# Designing a minibinder for a bacterial YdhG-like domain-containing protein

Target sequence: MGDAHVTKPETQLASYFAKYEPALAKLGKALRAKLRARLPGLHEIVYVYENQGSLVISYSPTERGYEGVCGIALYPDRVQLFFGQGAQLSKSDPSKLLQGSGKTVRHVVLSSVADFERAEIEALLGAALKLAKLRPDSGAKGAVIVKADEQKKRAQKQRAGRAAKPKR

Starting binder sequence: MDLLTEEFIEAAYEFVRDRMPEYPRLAELVKEFLEAKRAGASREELREIAEQVLEEMPLPLADDEENGDMISELYIRLFAFVKSPEQ

The two are predicted to dock like this:
């Protein structure tokens, strides 16, 4: 796998989107475009969780998805906008859009691009950026970083390379 | 102020192993952190394993309300550890 072909991260991401029902994939791609425009300079950190059937894009100032401000997650039946520190956003959520009961993460299920464009969503995005002390920078370049492929490569190398000797 | 005590990490390992069997690599990584800590691994070695745990943690924190308490606490403590100044 890893030594046969190297694909660009966009091609890999497109193949992940293609696994979802067409209308859901179309919505996910449209929301991605909106988030890229709203969060210039942040990296898109891509994970695939096969046991949940999910595709996750975290928008992060670093190459680590767990340092992300927010993201989108596609599941077999829905698309979510999630906030990694969403539990701290309640003061910016008077309409009670945020769902979830964990200690930190919250989400909003989005059924359309129009849902994303509501002022209440923009208020949450602004609050999340303020909490992270980030100002999006249109002069900075964000990358698409696919972690699922890196995780597969490391797992395969670990299995194959446990008996490997260091050269000296 | 070491919030990643061996007792806590062992409890987290057992929780992931027993209650989240669909995440075997997560369980392996938490166990790896525990074993490294018991063996006196350096802070940098522990940080590298902690980062892998954080990367392996599924967004079930966003959608899996039934696993929230232990997984959220593990996340919080690991994140604080990874972000702490080196010593």
């Amino acid at each position: 796998m890893g030594d046969a072909h190297v694909t660009k991260p966009e091609t890999q991401l497109a193949s992940y989107f293609a696994k979802y029902e067409p209308a859901l994939a179309k919505l996910g791609k449209a929301l991605r475009a909106k988030l890229r425009a709203r969060l210039p300079g942040l990296h898109e950190i891509v994970y695939v969780y096969e046991n949940q059937g999910s595709l996750v894009i975290s928008y992060s100032p670093t190459e680590r998805g767990y340092e992300g401000v927010c993201g989108i997650a596609l599941y077999p039946d829905r698309v979510q906008l999630f906030f990694g520190q969403g539990a701290q956003l309640s003061k910016s959520d008077p309409s009670k859009l945020l769902q979830g009961s964990g200690k930190t993460v919250r989400h909003v299920v989005l059924s359309s691009v129009a849902d994303f464009e509501r002022a209440e969503i923009e208020a949450l995005l602004g609050a999340a950026l303020k909490l992270a002390k980030l100002r999006p920078d249109s002069g900075a370049k964000g990358a698409v970083i696919v972690k699922a492929d890196e995780q597969k490569k490391r797992a395969q190398k670990q299995r194959a390379g446990r008996a490997a000797k260091p050269k000296r | 102020m070491d919030l990643l005590t061996e007792e806590f990490i062992e409890a987290a390992y057992e929780f992931v192993r027993d209650r989240m069997p669909e995440y075997p690599r997560l369980a392996e990584l938490v166990k790896e952190f525990l074993e490294a800590k018991r063996a006196g691994a350096s802070r940098e070695e522990l940080r590298e394993i902690a980062e892998q745990v954080l990367e392996e943690m599924p967004l079930p924190l966003a959608d899996d309300e039934e696993n929230g308490d232990m997984i959220s606490e593990l996340y919080i403590r690991l994140f604080a550890f990874v972000k702490s100044p080196e010593q």

Nothing here is measured in a lab: every structure and every outcome is a computed prediction.

## Candidate 1

Problem: Does predicted binding change with F79I, in the binder's fourth helix?

Solution: No, it stays about the same. Neither version can be placed reliably on the target, so there are no contacts to interpret. The starting design remains the running best.

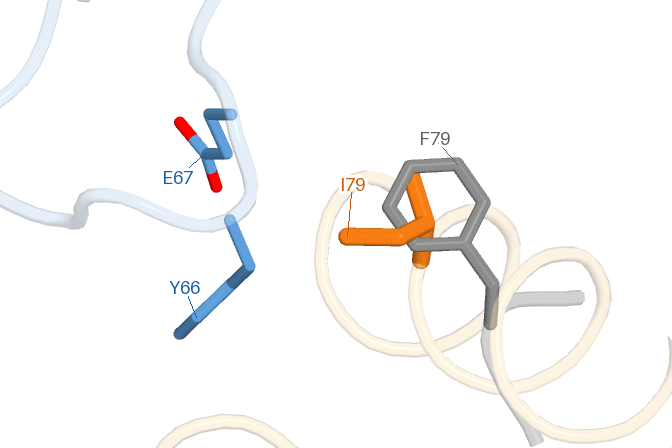
F79I, with the old side chain in gray, the new one in orange, and target Y66 and E67 in blue. In every panel, a dashed line is a polar contact in that particular model; some don't hold up in repeat predictions, and the text doesn't count them.

## Candidate 2

Problem: Would P58I, in helix 3, be a gain or a loss for binding?

Solution: A large predicted gain. The binder now takes a well-defined position, with I58 nestled against target Y47, G65, Y66 and F82. Isoleucine offers a hydrophobic side chain to these aromatic rings and restores the backbone NH that proline lacks, and either feature may help. P58I is carried forward.

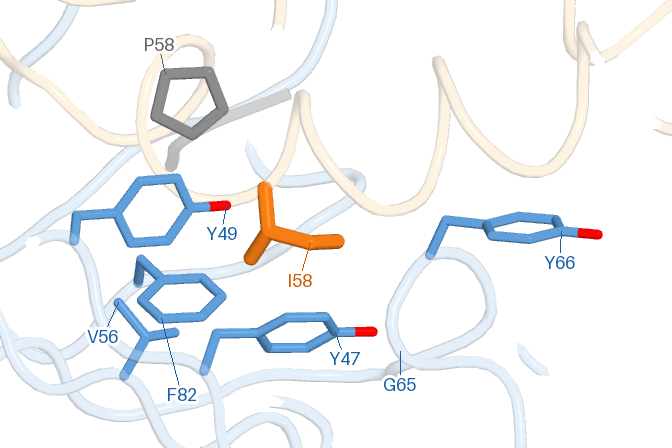
P58I, with the old binder laid onto the new pose, beside target Y47, Y49, V56, G65, Y66 and F82.

## Candidate 3

Problem: After L59I, in helix 3, how well does this binder bind?

Solution: Much less well, the prediction says. L59 makes a backbone hydrogen bond to target Y49 and lies against target Y49, Q52, S54, V56 and Y75. Isoleucine loses that bond and the Q52 and S54 contacts, while binder I58 leaves target Y66. Because isoleucine branches closer to the backbone, it probably fits this site poorly. Leucine stays.

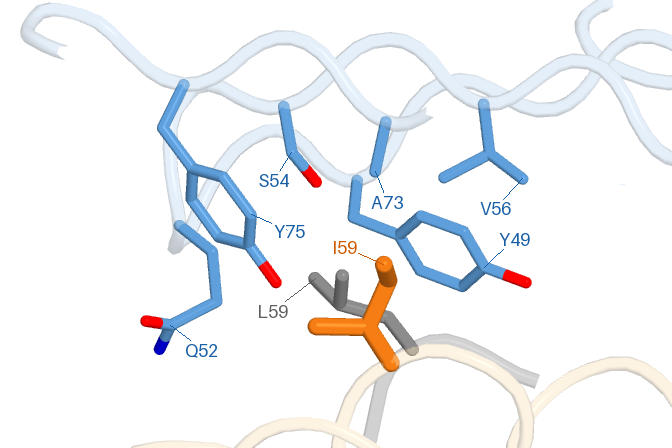
L59I among target Y49, Q52, S54, V56, A73 and Y75.

## Candidate 4

Problem: Does the variant with E55K in helix 3 and D69E in helix 4 lose affinity for the target?

Solution: Yes, predicted affinity falls sharply. Binder E55 hydrogen-bonds to target Y47 and forms a salt bridge with target K147. Lysine gives up both and puts a positive charge near K147, although it pairs with target E150. At binder position 69, packing against target K103 dwindles to a graze. The charge reversal is a plausible cause, but it is not tested alone. Neither mutation is kept.

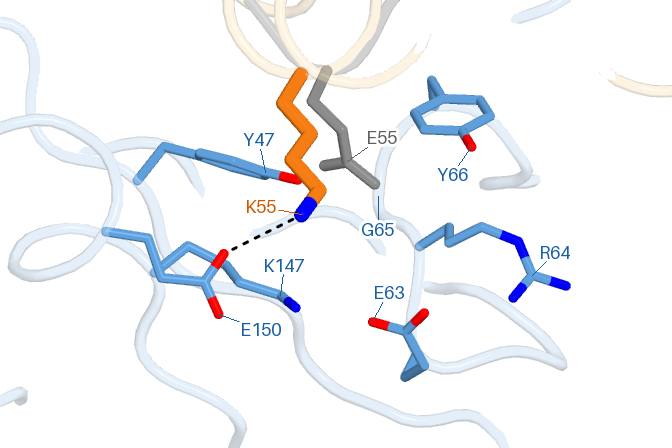
E55K with nearby target residues, including Y47, Y66, K147 and E150.

## Candidate 5

Problem: Would the variant with L54W in helix 3 and Y75E in helix 4 outcompete the running best?

Solution: No, it is predicted to lose by a wide margin. W54 keeps leucine's contact with target Y66 and adds G65. E75 trades tyrosine's hydrogen bond to the target Y66 backbone for one to target T104. The binder shifts, and its E55 loses the bond to target Y47. Added bulk at 54 or the missing ring at 75 could be responsible. Both mutations are dropped.

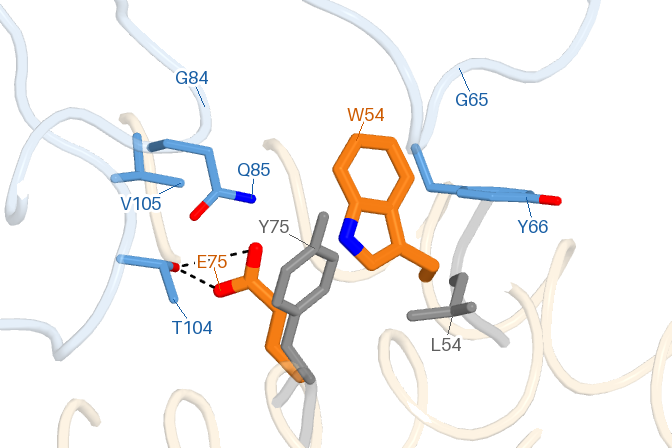
L54W and Y75E with target G65, Y66, G84, Q85, T104 and V105.

## Candidate 6

Problem: Does binding survive A62I, in helix 3, intact?

Solution: Yes, and it is predicted to improve. Alanine touches only target F82, whereas isoleucine also reaches target V105. Next door, binder D63 gains packing and a hydrogen bond with target Y75. The larger side chain probably covers this hydrophobic patch more fully. A62I joins P58I in the running best.

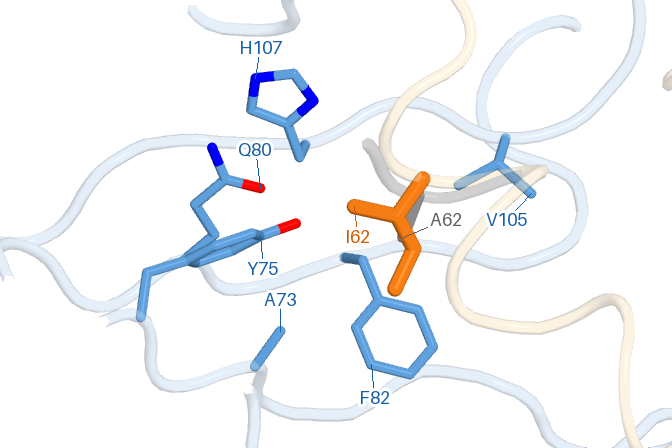
A62I with target A73, Y75, Q80, F82, V105 and H107.

## Candidate 7

Problem: Would P60A, in helix 3, be a gain or a loss for binding?

Solution: Neither one, as modelled. Proline rests on target Y49, while alanine makes no lasting contact. The backbone hydrogen bonds from binder E56 and L59 to that tyrosine also disappear, so they seem dispensable or offset by new contacts, such as binder I62 against target V56. The running best keeps P60.

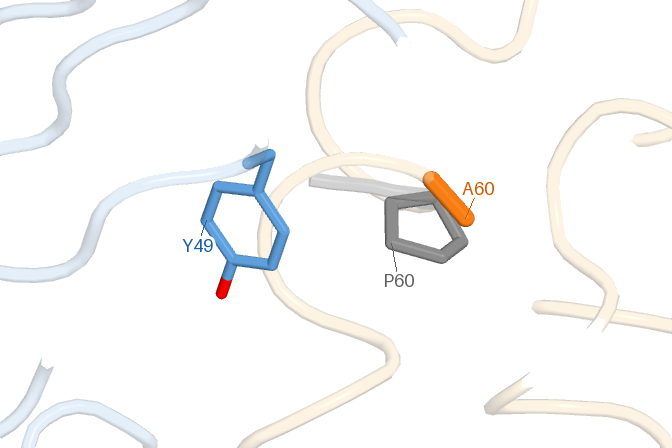
P60A beside target Y49.

## Candidate 8

Problem: After L59V, how well does this binder bind?

Solution: It is expected to bind less well. Valine still touches target Y49, Q52 and Y75, but loses S54 and the backbone bond to Y49. Since P60A sheds that bond without a penalty, shape is the likelier explanation: valine, like isoleucine, branches near the backbone and lacks leucine's reach. L59 is retained.

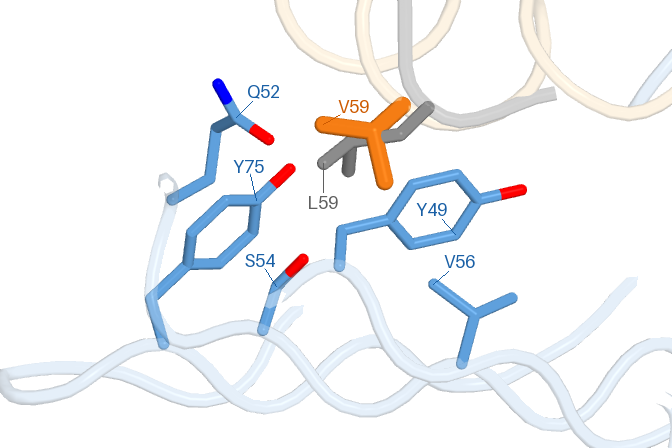
L59V among target Y49, Q52, S54, V56 and Y75.

## Candidate 9

Problem: Does the variant with D64S, in the loop after helix 3, and Y75F, in helix 4, lose affinity?

Solution: No, it gains predicted affinity. D64 only brushes target S101 and G102, while S64 makes a backbone hydrogen bond to S101. Lacking tyrosine's hydroxyl, F75 gives up the hydrogen bond to the target Y66 backbone and packs against Y66 instead of T104. Binder S72 also settles against target G102 and T104. A closer loop fit, aromatic packing or both could explain the gain. The two mutations are carried forward together.

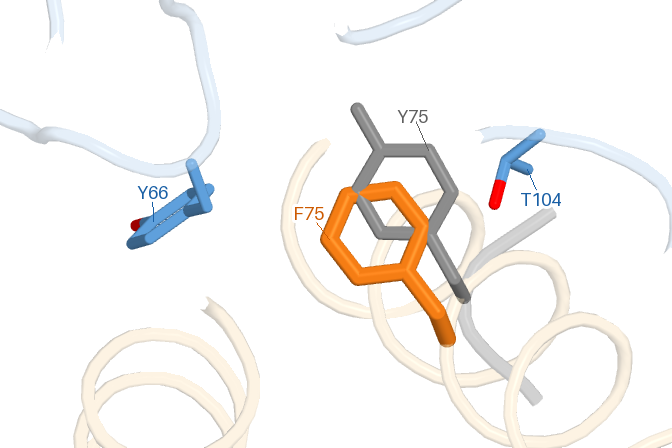
Y75F with target Y66 and T104.

## Candidate 10

Problem: Would the I76L variant, altered in helix 4, outcompete the running best?

Solution: Plausibly not; the predictions are evenly matched. Both side chains lie against target K103 and T104, suggesting that branching matters less here than at binder position 59. I76 stays.

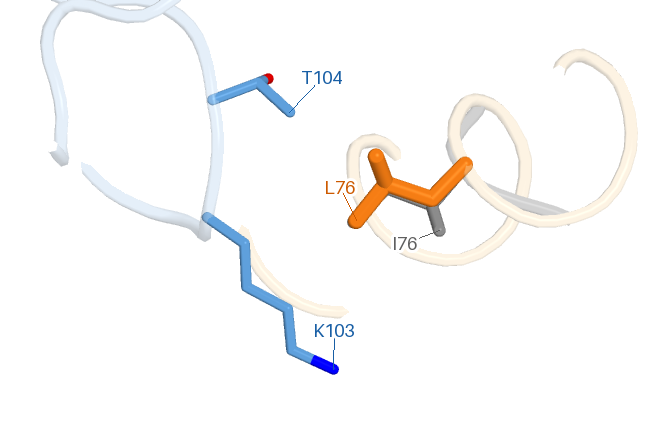
I76L beside target K103 and T104.

## Candidate 11

Problem: Does binding survive I62P, in helix 3, intact?

Solution: No, predicted binding weakens greatly. Proline loses isoleucine's packing against target F82 and V105, along with its backbone hydrogen bond to target H107, and contacts elsewhere rearrange. Its rigid ring and missing NH may distort the helix as well as uncover the patch. I62 is retained.

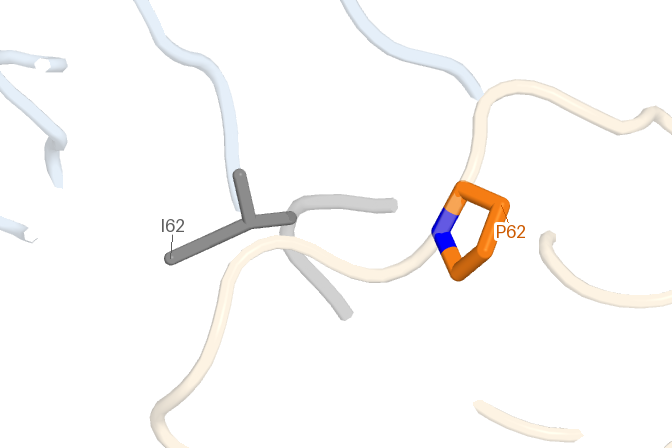
I62P, with the old binder laid onto the new pose and no target residue close enough to draw.

## Candidate 12

Problem: Would F75I, in helix 4, be a gain or a loss for binding?

Solution: A predicted loss. Phenylalanine leans on target Y66, but isoleucine merely skims target T104. Binder S64 also loses its bond to target S101, and binder F79 leaves target E67. A hydrophobic side chain alone seems insufficient here, and the ring's reach and flat face probably matter. F75 stays.

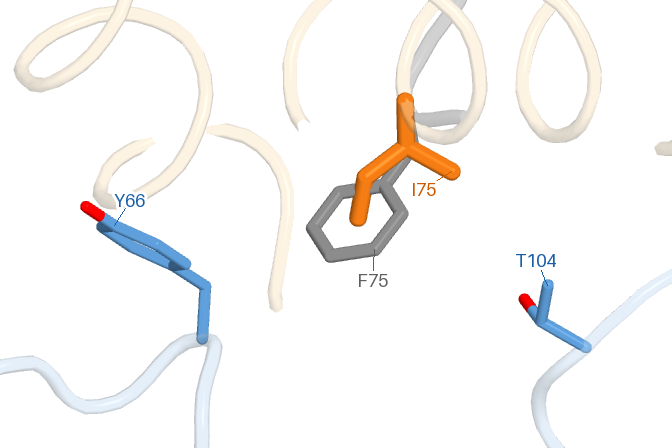
F75I with target Y66 and T104.

## Candidate 13

Problem: After S42M, in a binder loop, how well does this binder bind?

Solution: About as well as before, by prediction. Neither residue holds a contact with the target, so methionine's extra hydrophobic surface apparently goes unused. The mutation is not kept.

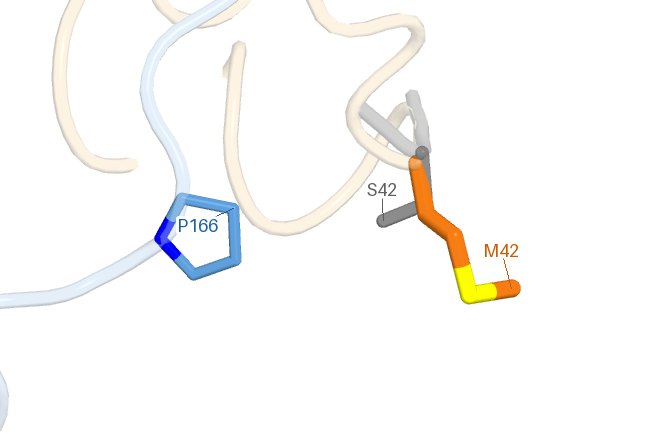
S42M with target P166.

## Candidate 14

Problem: Does the variant with the loop mutation Y23F lose affinity for the target?

Solution: No, predicted affinity is preserved. Either ring sits against target Y49 and Q52, so the hydroxyl appears unnecessary. Binder I58 loses contact with target G65, and binder I62 its bond to target H107, at no evident cost. The running best keeps Y23.

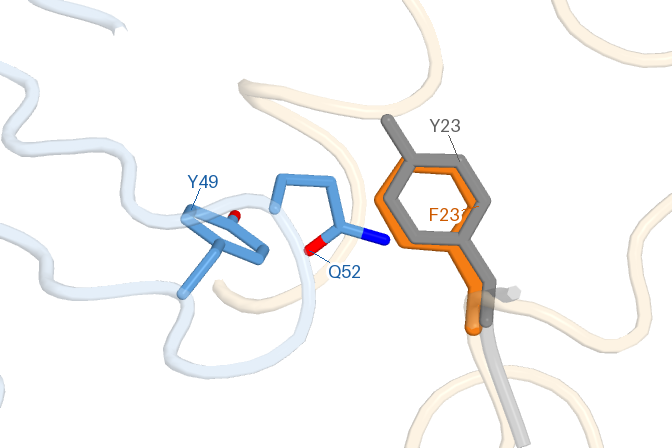
Y23F beside target Y49 and Q52.

## Candidate 15

Problem: Would the variant with Q52E in helix 3 and E65S in the following loop outcompete the running best?

Solution: Plausibly not; they look evenly matched as modelled. Binder Q52 rests on target R154 and hydrogen-bonds to target Q158, whereas glutamate makes only glancing contact. A new salt bridge from binder E32 to target R159 may compensate. Serine at 65 preserves the backbone bond to target S101. Neither mutation is adopted.

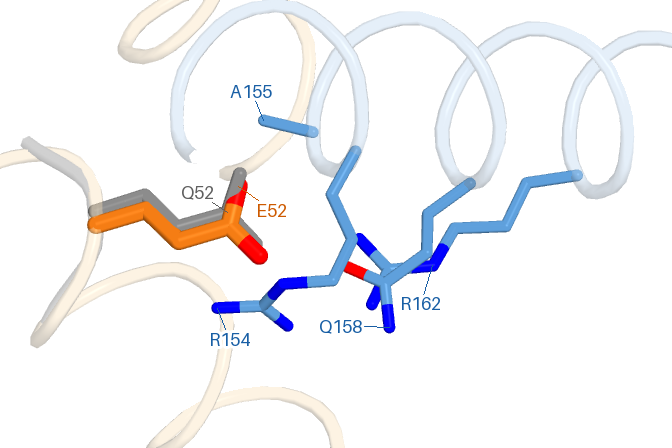
Q52E with target R154, A155, Q158 and R162.

## The resulting design

The overall best is candidate 9, carrying P58I, A62I, D64S and Y75F. It is predicted to bind far better than the starting design, and its interface is modelled with confidence.

Final binder sequence: MDLLTEEFIEAAYEFVRDRMPEYPRLAELVKEFLEAKRAGASREELREIAEQVLEEMILPLIDSEENGDMISELFIRLFAFVKSPEQ

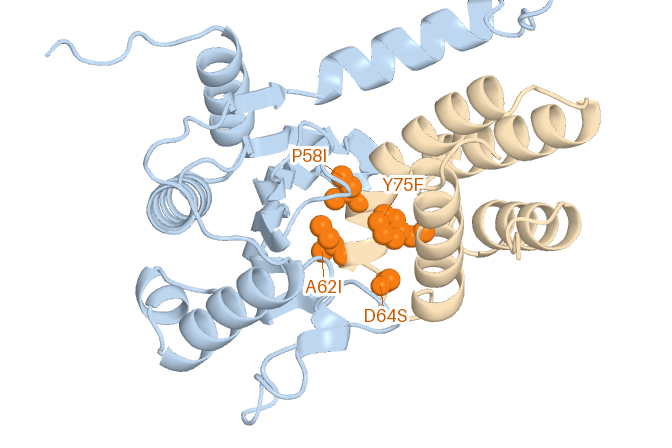
The final complex, with the target in pale blue, the binder in pale orange, and side chains that differ from the start as orange spheres.

## What this target wants from a binder

The predictions favor hydrophobic side chains on binder helix 3, set against the target's aromatic surface. Isoleucine suits position 58, against target Y47 and Y66, and position 62, against target F82 and V105. Between them, position 59 prefers leucine, which reaches across target Y49, S54 and Y75.

In helix 4, the predictions favor an aromatic ring at binder position 75, near target Y66. The best combination tried pairs phenylalanine there with serine at 64. Glutamate at binder position 55 complements target Y47 and K147 and looks worth keeping, though that evidence comes from a double mutation. Binder positions 23, 42, 52, 60, 65 and 76 tolerate the substitutions tried.

The predictions argue against proline at binder positions 58 and 62, isoleucine or valine at 59, and isoleucine at 75. They also disfavor E55K combined with D69E, and L54W combined with Y75E.